# Mutational analysis of a nanobody designed against an XRE family transcriptional regulator

Target, an XRE family transcriptional regulator: MYPKLITAMREHNITEKDIARVLNIPYTTVRDRTKGKYSFTFEQAMLINKKLFPGYSSEELFEPKE

Starting nanobody, numbered sequentially along the chain: QVQLQESGGGLVQAGGSLRLSCTTSGFISDIPVLSWFRQAPGEEREFVGEIFTVVDKTRYADSVKGRFTISRDNAKNTFYLQMNSLKTEDTAVYYCARLRSGGYYYSESAYDPWGQGTQVTVSS

In silico complex, binder last:
Amino acid sequence: MYPKLITAMREHNITEKDIARVLNIPYTTVRDRTKGKYSFTFEQAMLINKKLFPGYSSEELFEPKE
Amino acid sequence: QVQLQESGGGLVQAGGSLRLSCTTSGFISDIPVLSWFRQAPGEEREFVGEIFTVVDKTRYADSVKGRFTISRDNAKNTFYLQMNSLKTEDTAVYYCARLRSGGYYYSESAYDPWGQGTQVTVSS
């Protein structure tokens, strides 16, 4: 689970569907990552940061809770 | 070396409408987030709204939600702020700004470049 990513998504009204569109992958694949079942790849994290949340560092945005 | 230039400000009566433009010297695709801010005399710059260009999604401050709309025209390298139902408290200098990589949101340093600003004055 990525608590800073979830907070950023809520603040900016960016949904898991929006992330899926940016990454060009299924919504359920994104949900599995935002719920913490699997991790985003480095490339996926970089695209999310660059395309949606350039105002955050990747380290900040993808810091896991656990 | 992206540059931003606002235009379209002016004097308008309360209840009226005005459309601001923000023209970029680069391609809109090089601006993942474009934000509008405003600053009234004696106040700090206040967030108005933003557009996420890749997903074409917008978000607005509560004070303007439902009245202001951000849009864009990629062919003209221009973003727009359509302001409807204007109120005297909307009087301010309006700025567009690009969110830079690695900045903290809403701080002035999180954005580079800023436009020079355009005055909007709403009379009662």

All structures and effects come from a prediction model and its interface score, not from laboratory measurement.

Step 1. F52M/R59L, in the nanobody's CDR2, is predicted to be neutral. The mutations replace an aromatic ring and a positive charge with nonaromatic hydrophobic side chains. Neither design is placed reliably on the target, so contacts offer no explanation. The starting design remains the parent.

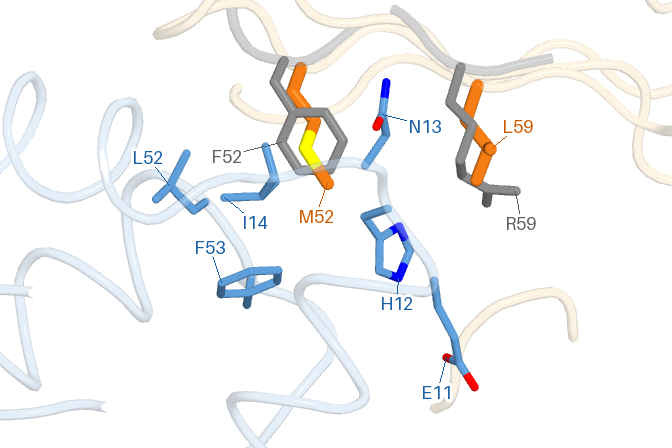
F52M/R59L, with old side chains in gray, new ones in orange, and target residues including H12, N13, I14 and L52 in blue. Throughout, dashed lines are the polar contacts of just the one model drawn; a bond that most other predictions lack is treated as absent in the text.

Step 2. V33K/Y106S is inferior by the score and is dropped. It adds a charge to CDR1 and removes a ring from CDR3. Without a dependable pose, the cause is unclear.

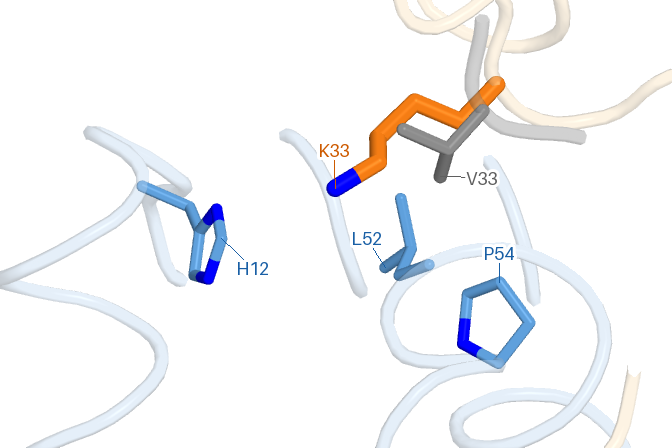
V33K with target H12, L52 and P54.

Step 3. R59S/Y106G scores about level with the parent, which is retained. Removing a large side chain from both CDR2 and CDR3 leaves the binding mode undefined.

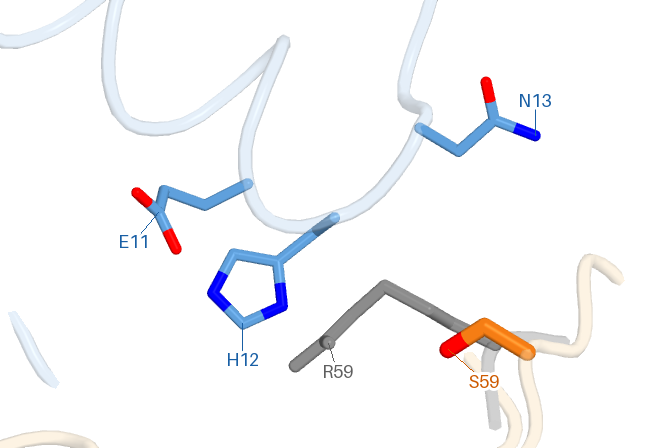
R59S with target E11, H12 and N13.

Step 4. V55F/K57L is predicted to be deleterious and is discarded. CDR2 becomes more hydrophobic and loses a positive charge, but there are no trustworthy contacts to interpret.

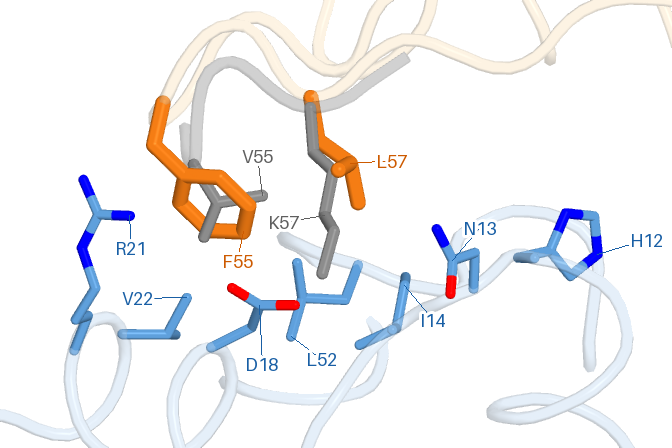
V55F/K57L with target N13, D18, R21, V22 and L52.

Step 5. For P32E/V54I, the predicted effect is neutral. An acid replaces the CDR1 proline and a CDR2 side chain grows by one carbon. The pose remains uncertain, and the parent stands.

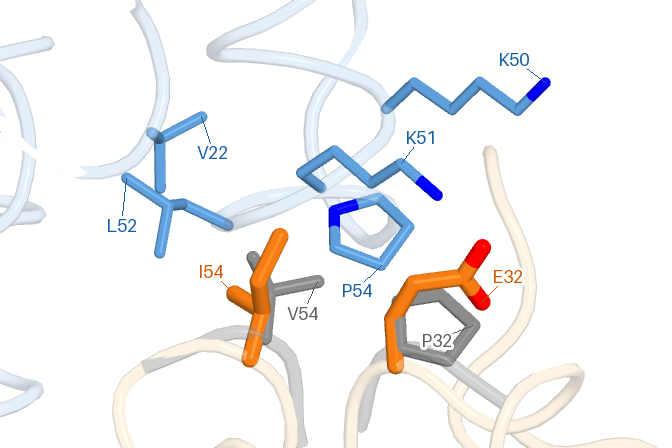
P32E/V54I with target V22, K51, L52 and P54.

Step 6. R59S/S101T leaves the score essentially unchanged and is not adopted. Replacing the CDR2 arginine and adding a methyl group in CDR3 yields no well-defined complex.

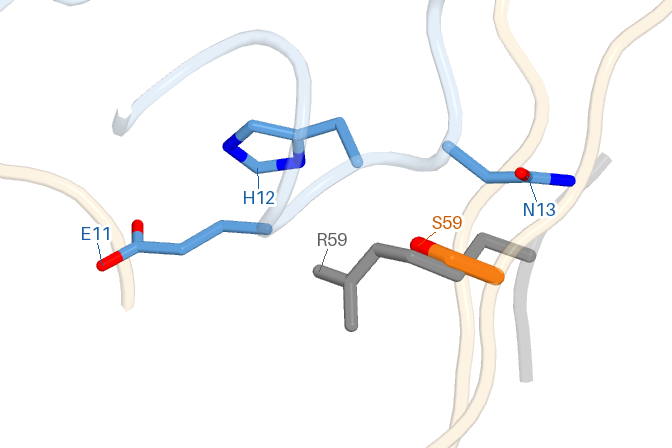
R59S beside target E11, H12 and N13.

Step 7. V55L/S101E is predicted to be beneficial and becomes the parent. A credible pose now emerges. Binder L55 in CDR2 rests against target D18, R21, V22 and L52, and its backbone hydrogen-bonds to target R21, while binder E101 only grazes target P54. Leucine plausibly suits this helical patch of aliphatic groups, although the two mutations are not tested separately.

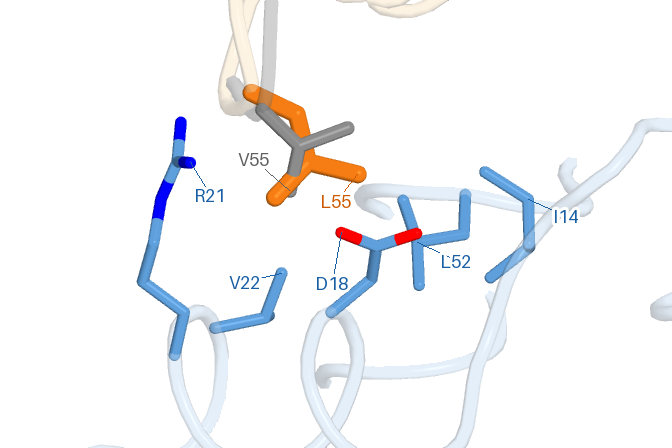
V55L with target D18, R21, V22 and L52.

Step 8. E50S/Y104V is inferior to the parent by the score and is rejected. In the parent, binder E50 hydrogen-bonds to target H12 and binder Y104 brushes target G55, whereas the variant cannot be placed with confidence. Serine may be too short to reach the histidine, but the valine could also contribute.

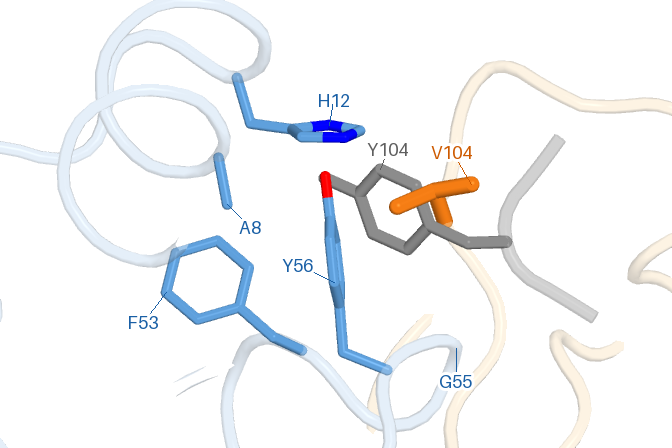
Y104V, laid onto the parent's pose, with target H12, F53, G55 and Y56.

Step 9. L99V/Y104K, in CDR3, is far superior by the score, and both mutations are carried forward. Binder V99 lies against target P54, as the leucine does in the parent. Binder K104 gives up the tyrosine's marginal contact with target G55 and finds no stable partner. Elsewhere, binder R59 gains contact with target N13. These small differences do not account for so large a gain.

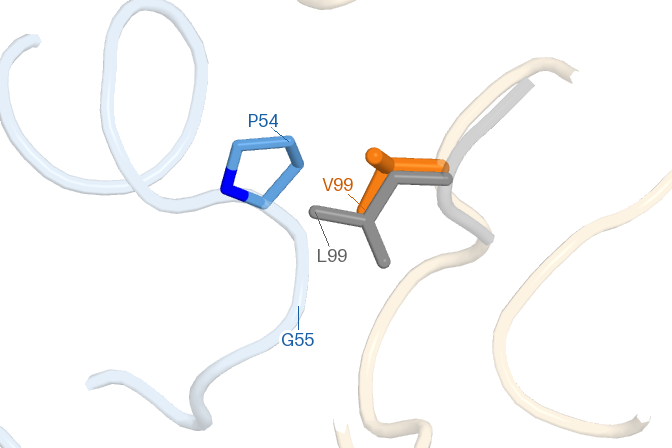
L99V with target P54 and G55.

Step 10. K57H/Y105F is predicted to be strongly deleterious and is dropped. Binder H57 hydrogen-bonds to the backbone of target H12 and N13 but lacks the lysine's salt bridge to target D18. Binder F105 keeps contact with target Y56 and reaches target E60, but loses the tyrosine's packing against target H12 and G55 and its hydrogen bond to the latter. The missing charge pair is a plausible cause, though it is not isolated.

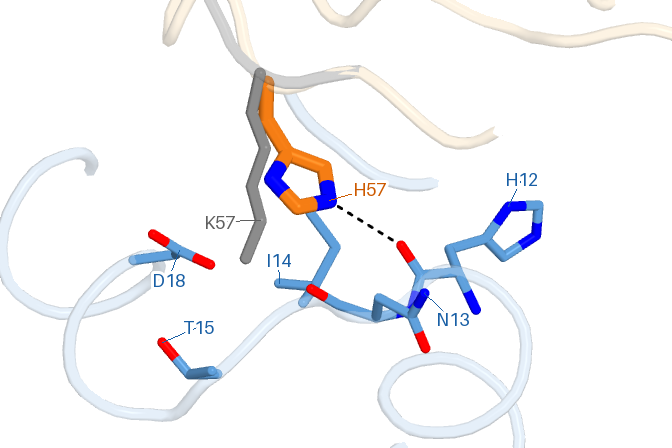
K57H with target H12, N13, I14 and D18.

Step 11. V54D/E101G is neutral by the score, so the parent is kept. Binder V54 only skims the target, whereas D54 forms a salt bridge with target K51. Binder position 101 stays peripheral. Two hydrogen bonds disappear, from binder G102 to target P54 and from binder Y105 to target G55. The new charge pair may offset these losses.

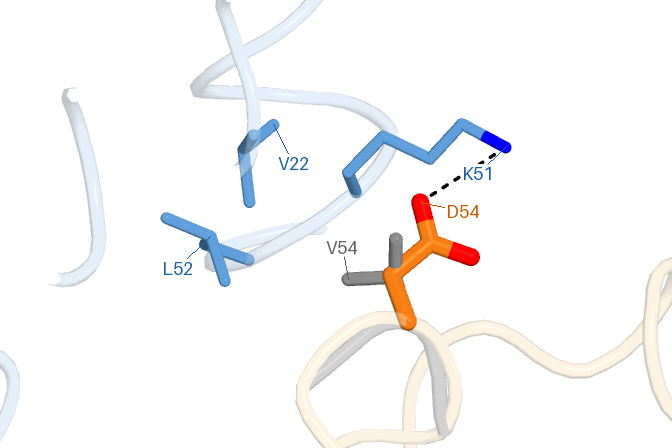
V54D with target V22, K51 and L52.

Step 12. E101L/G102M is far inferior by the score and is discarded. Binder L101 now meets target G55, and binder M102 keeps the backbone bond to target P54 while packing against target H12, F53, P54 and Y56. Binder R100 gains a backbone bond to target G55, but binder Y105 loses hold of that residue and binder R59 leaves target N13. The added bulk may displace neighboring interactions that matter more than the new ones.

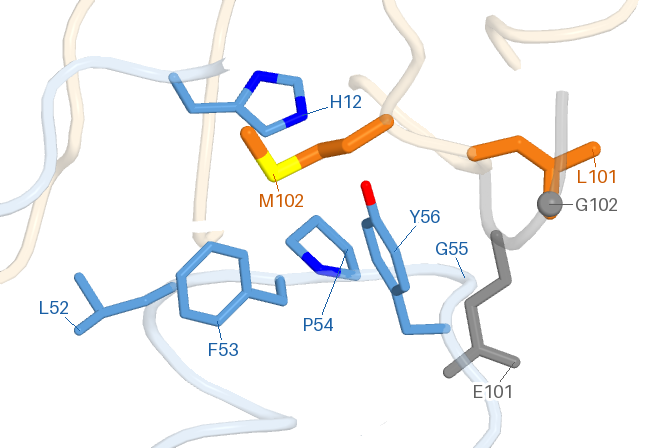
E101L/G102M, with the parent laid onto the new pose, and target H12, F53, P54, G55 and Y56.

Step 13. For F52G/Y105D, the prediction is strongly deleterious, and the parent stands. In the parent, binder F52 covers target H12, I14 and L52, and binder Y105 covers target H12, G55 and Y56. Neither replacement holds a lasting contact, and binder P32, L55 and R59 also lose some packing. A new salt bridge from binder K104 to target E60 apparently cannot make up for two missing rings.

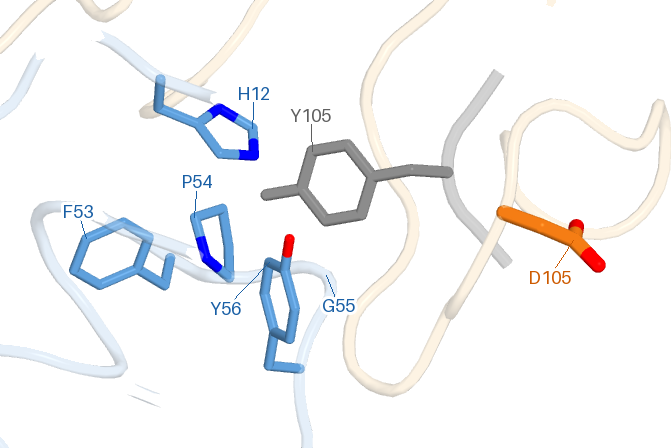
Y105D with target H12, P54, G55 and Y56.

Step 14. R100Q/Y105H is superior by the score and becomes the parent. Binder Q100, like the arginine, makes only glancing contact with target P54 and G55. Binder H105 loses the tyrosine's contact with target H12 but still packs against target G55 and Y56, bonding backbone to backbone with the former and hydrogen-bonding to the latter. Binder K104 also gains a backbone bond to target G55. A smaller polar ring may let CDR3 lie closer along this target loop, although the glutamine could share the credit.

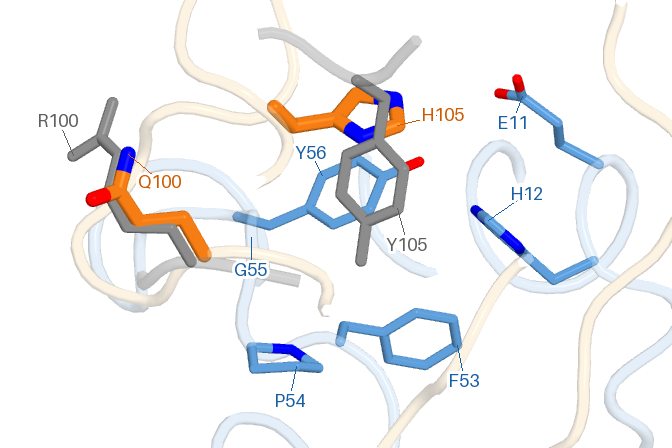
R100Q/Y105H with target H12, P54, G55 and Y56.

Step 15. L55I/H105M is predicted to be deleterious and is not kept. Binder I55 retains the leucine's contacts except target V22. Binder M105 still lies against target G55 and Y56 but makes neither of the histidine's hydrogen bonds. Binder G103 loses its bond to target G55 and binder R59 loses packing, while binder V54 and Y106 gain some. Either isoleucine's different branching or the sparser hydrogen bonding could be responsible.

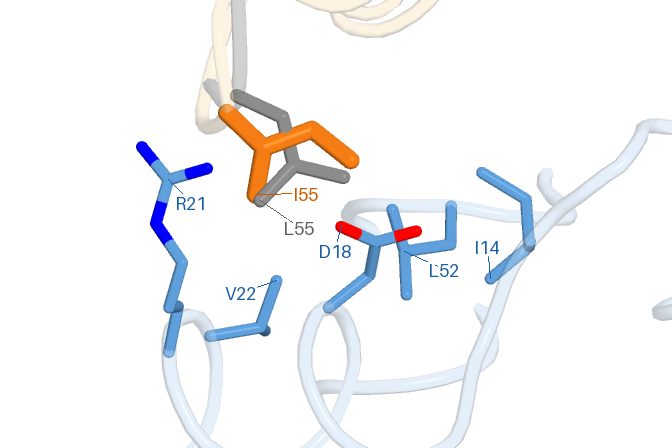
L55I with target D18, R21, V22 and L52.

Step 16. By the score, E50R/L55I is far inferior, and it is rejected. Binder R50 makes only faint contact with target H12, in place of the glutamate's hydrogen bond, and binder I55 again misses target V22. Binder H105 trades packing against target G55 for contact with target E60. Since L55I also occurs in the milder step 15, the charge reversal probably adds a substantial cost.

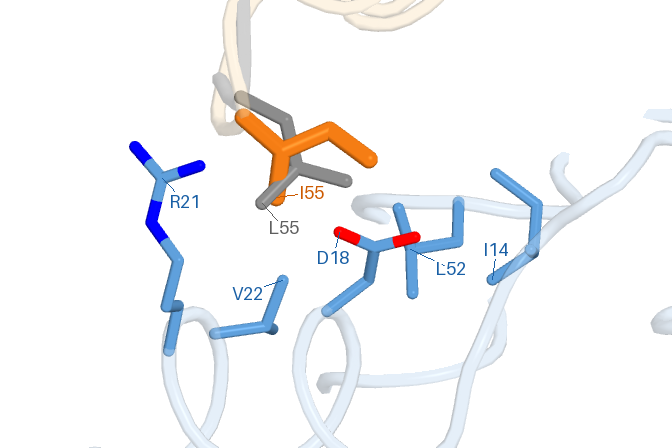
L55I beside target I14, D18, R21, V22 and L52.

Step 17. F52L/K104H is predicted to be strongly deleterious and is dropped. Leucine at binder position 52 reaches target L52 but not target H12 or I14, and binder H104 lacks the backbone bond to target G55. Binder L55 also loses target L52, and binder R59 loses target E11. Together with step 13, this suggests that binder position 52 needs a broad ring, although both variants carry a second mutation.

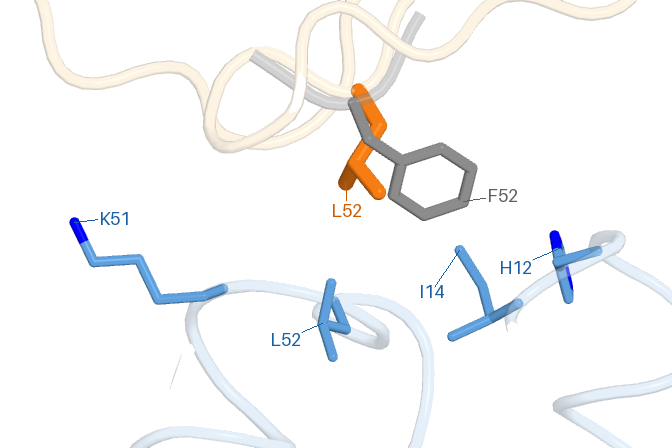
F52L with target H12, I14, K51 and L52.

The best design overall is that of step 14, carrying V55L/L99V/R100Q/S101E/Y104K/Y105H. It is far superior to the start by the score, and its interface is predicted with moderate confidence.

Final nanobody: QVQLQESGGGLVQAGGSLRLSCTTSGFISDIPVLSWFRQAPGEEREFVGEIFTVLDKTRYADSVKGRFTISRDNAKNTFYLQMNSLKTEDTAVYYCARVQEGGKHYSESAYDPWGQGTQVTVSS

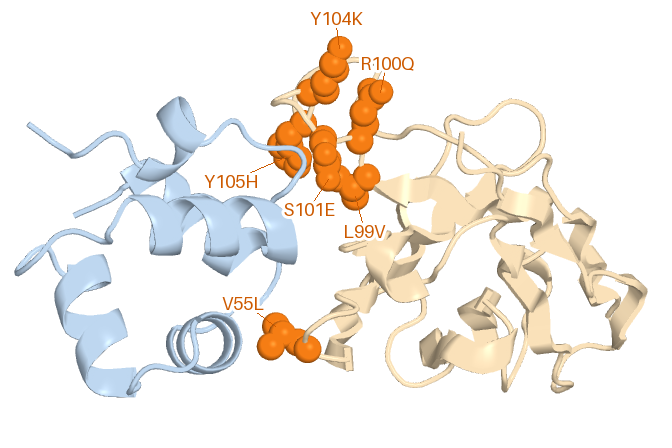
The whole final complex, with the target in pale blue, the nanobody in pale orange, and side chains that differ from the start as orange spheres.

The predictions favor a binder that engages two neighboring target surfaces, though the paired mutations make each single-position preference an inference. In CDR2, they favor aromatic F52 across target H12, I14 and L52, and leucine at position 55 against target D18, R21, V22 and L52. Polar partners surround this packing: acidic binder E50 for target H12, basic binder K57 for target D18, and binder R59 along target E11 to N13.

The second surface is the target loop from P54 to Y56. Compact nonpolar binder residues P32, V33 and V99 meet its proline, and the CDR3 backbone from G102 to H105 hydrogen-bonds to target P54 and G55. Binder H105 and Y106 rest against target Y56. Here the predictions favor glycine at binder position 102 and a hydrogen-bonding ring at 105.

They disfavor variants that remove the ring at binder position 52 or 105, give up the charge at 50 or 57, put isoleucine at 55, or crowd 101 and 102 with hydrophobic bulk.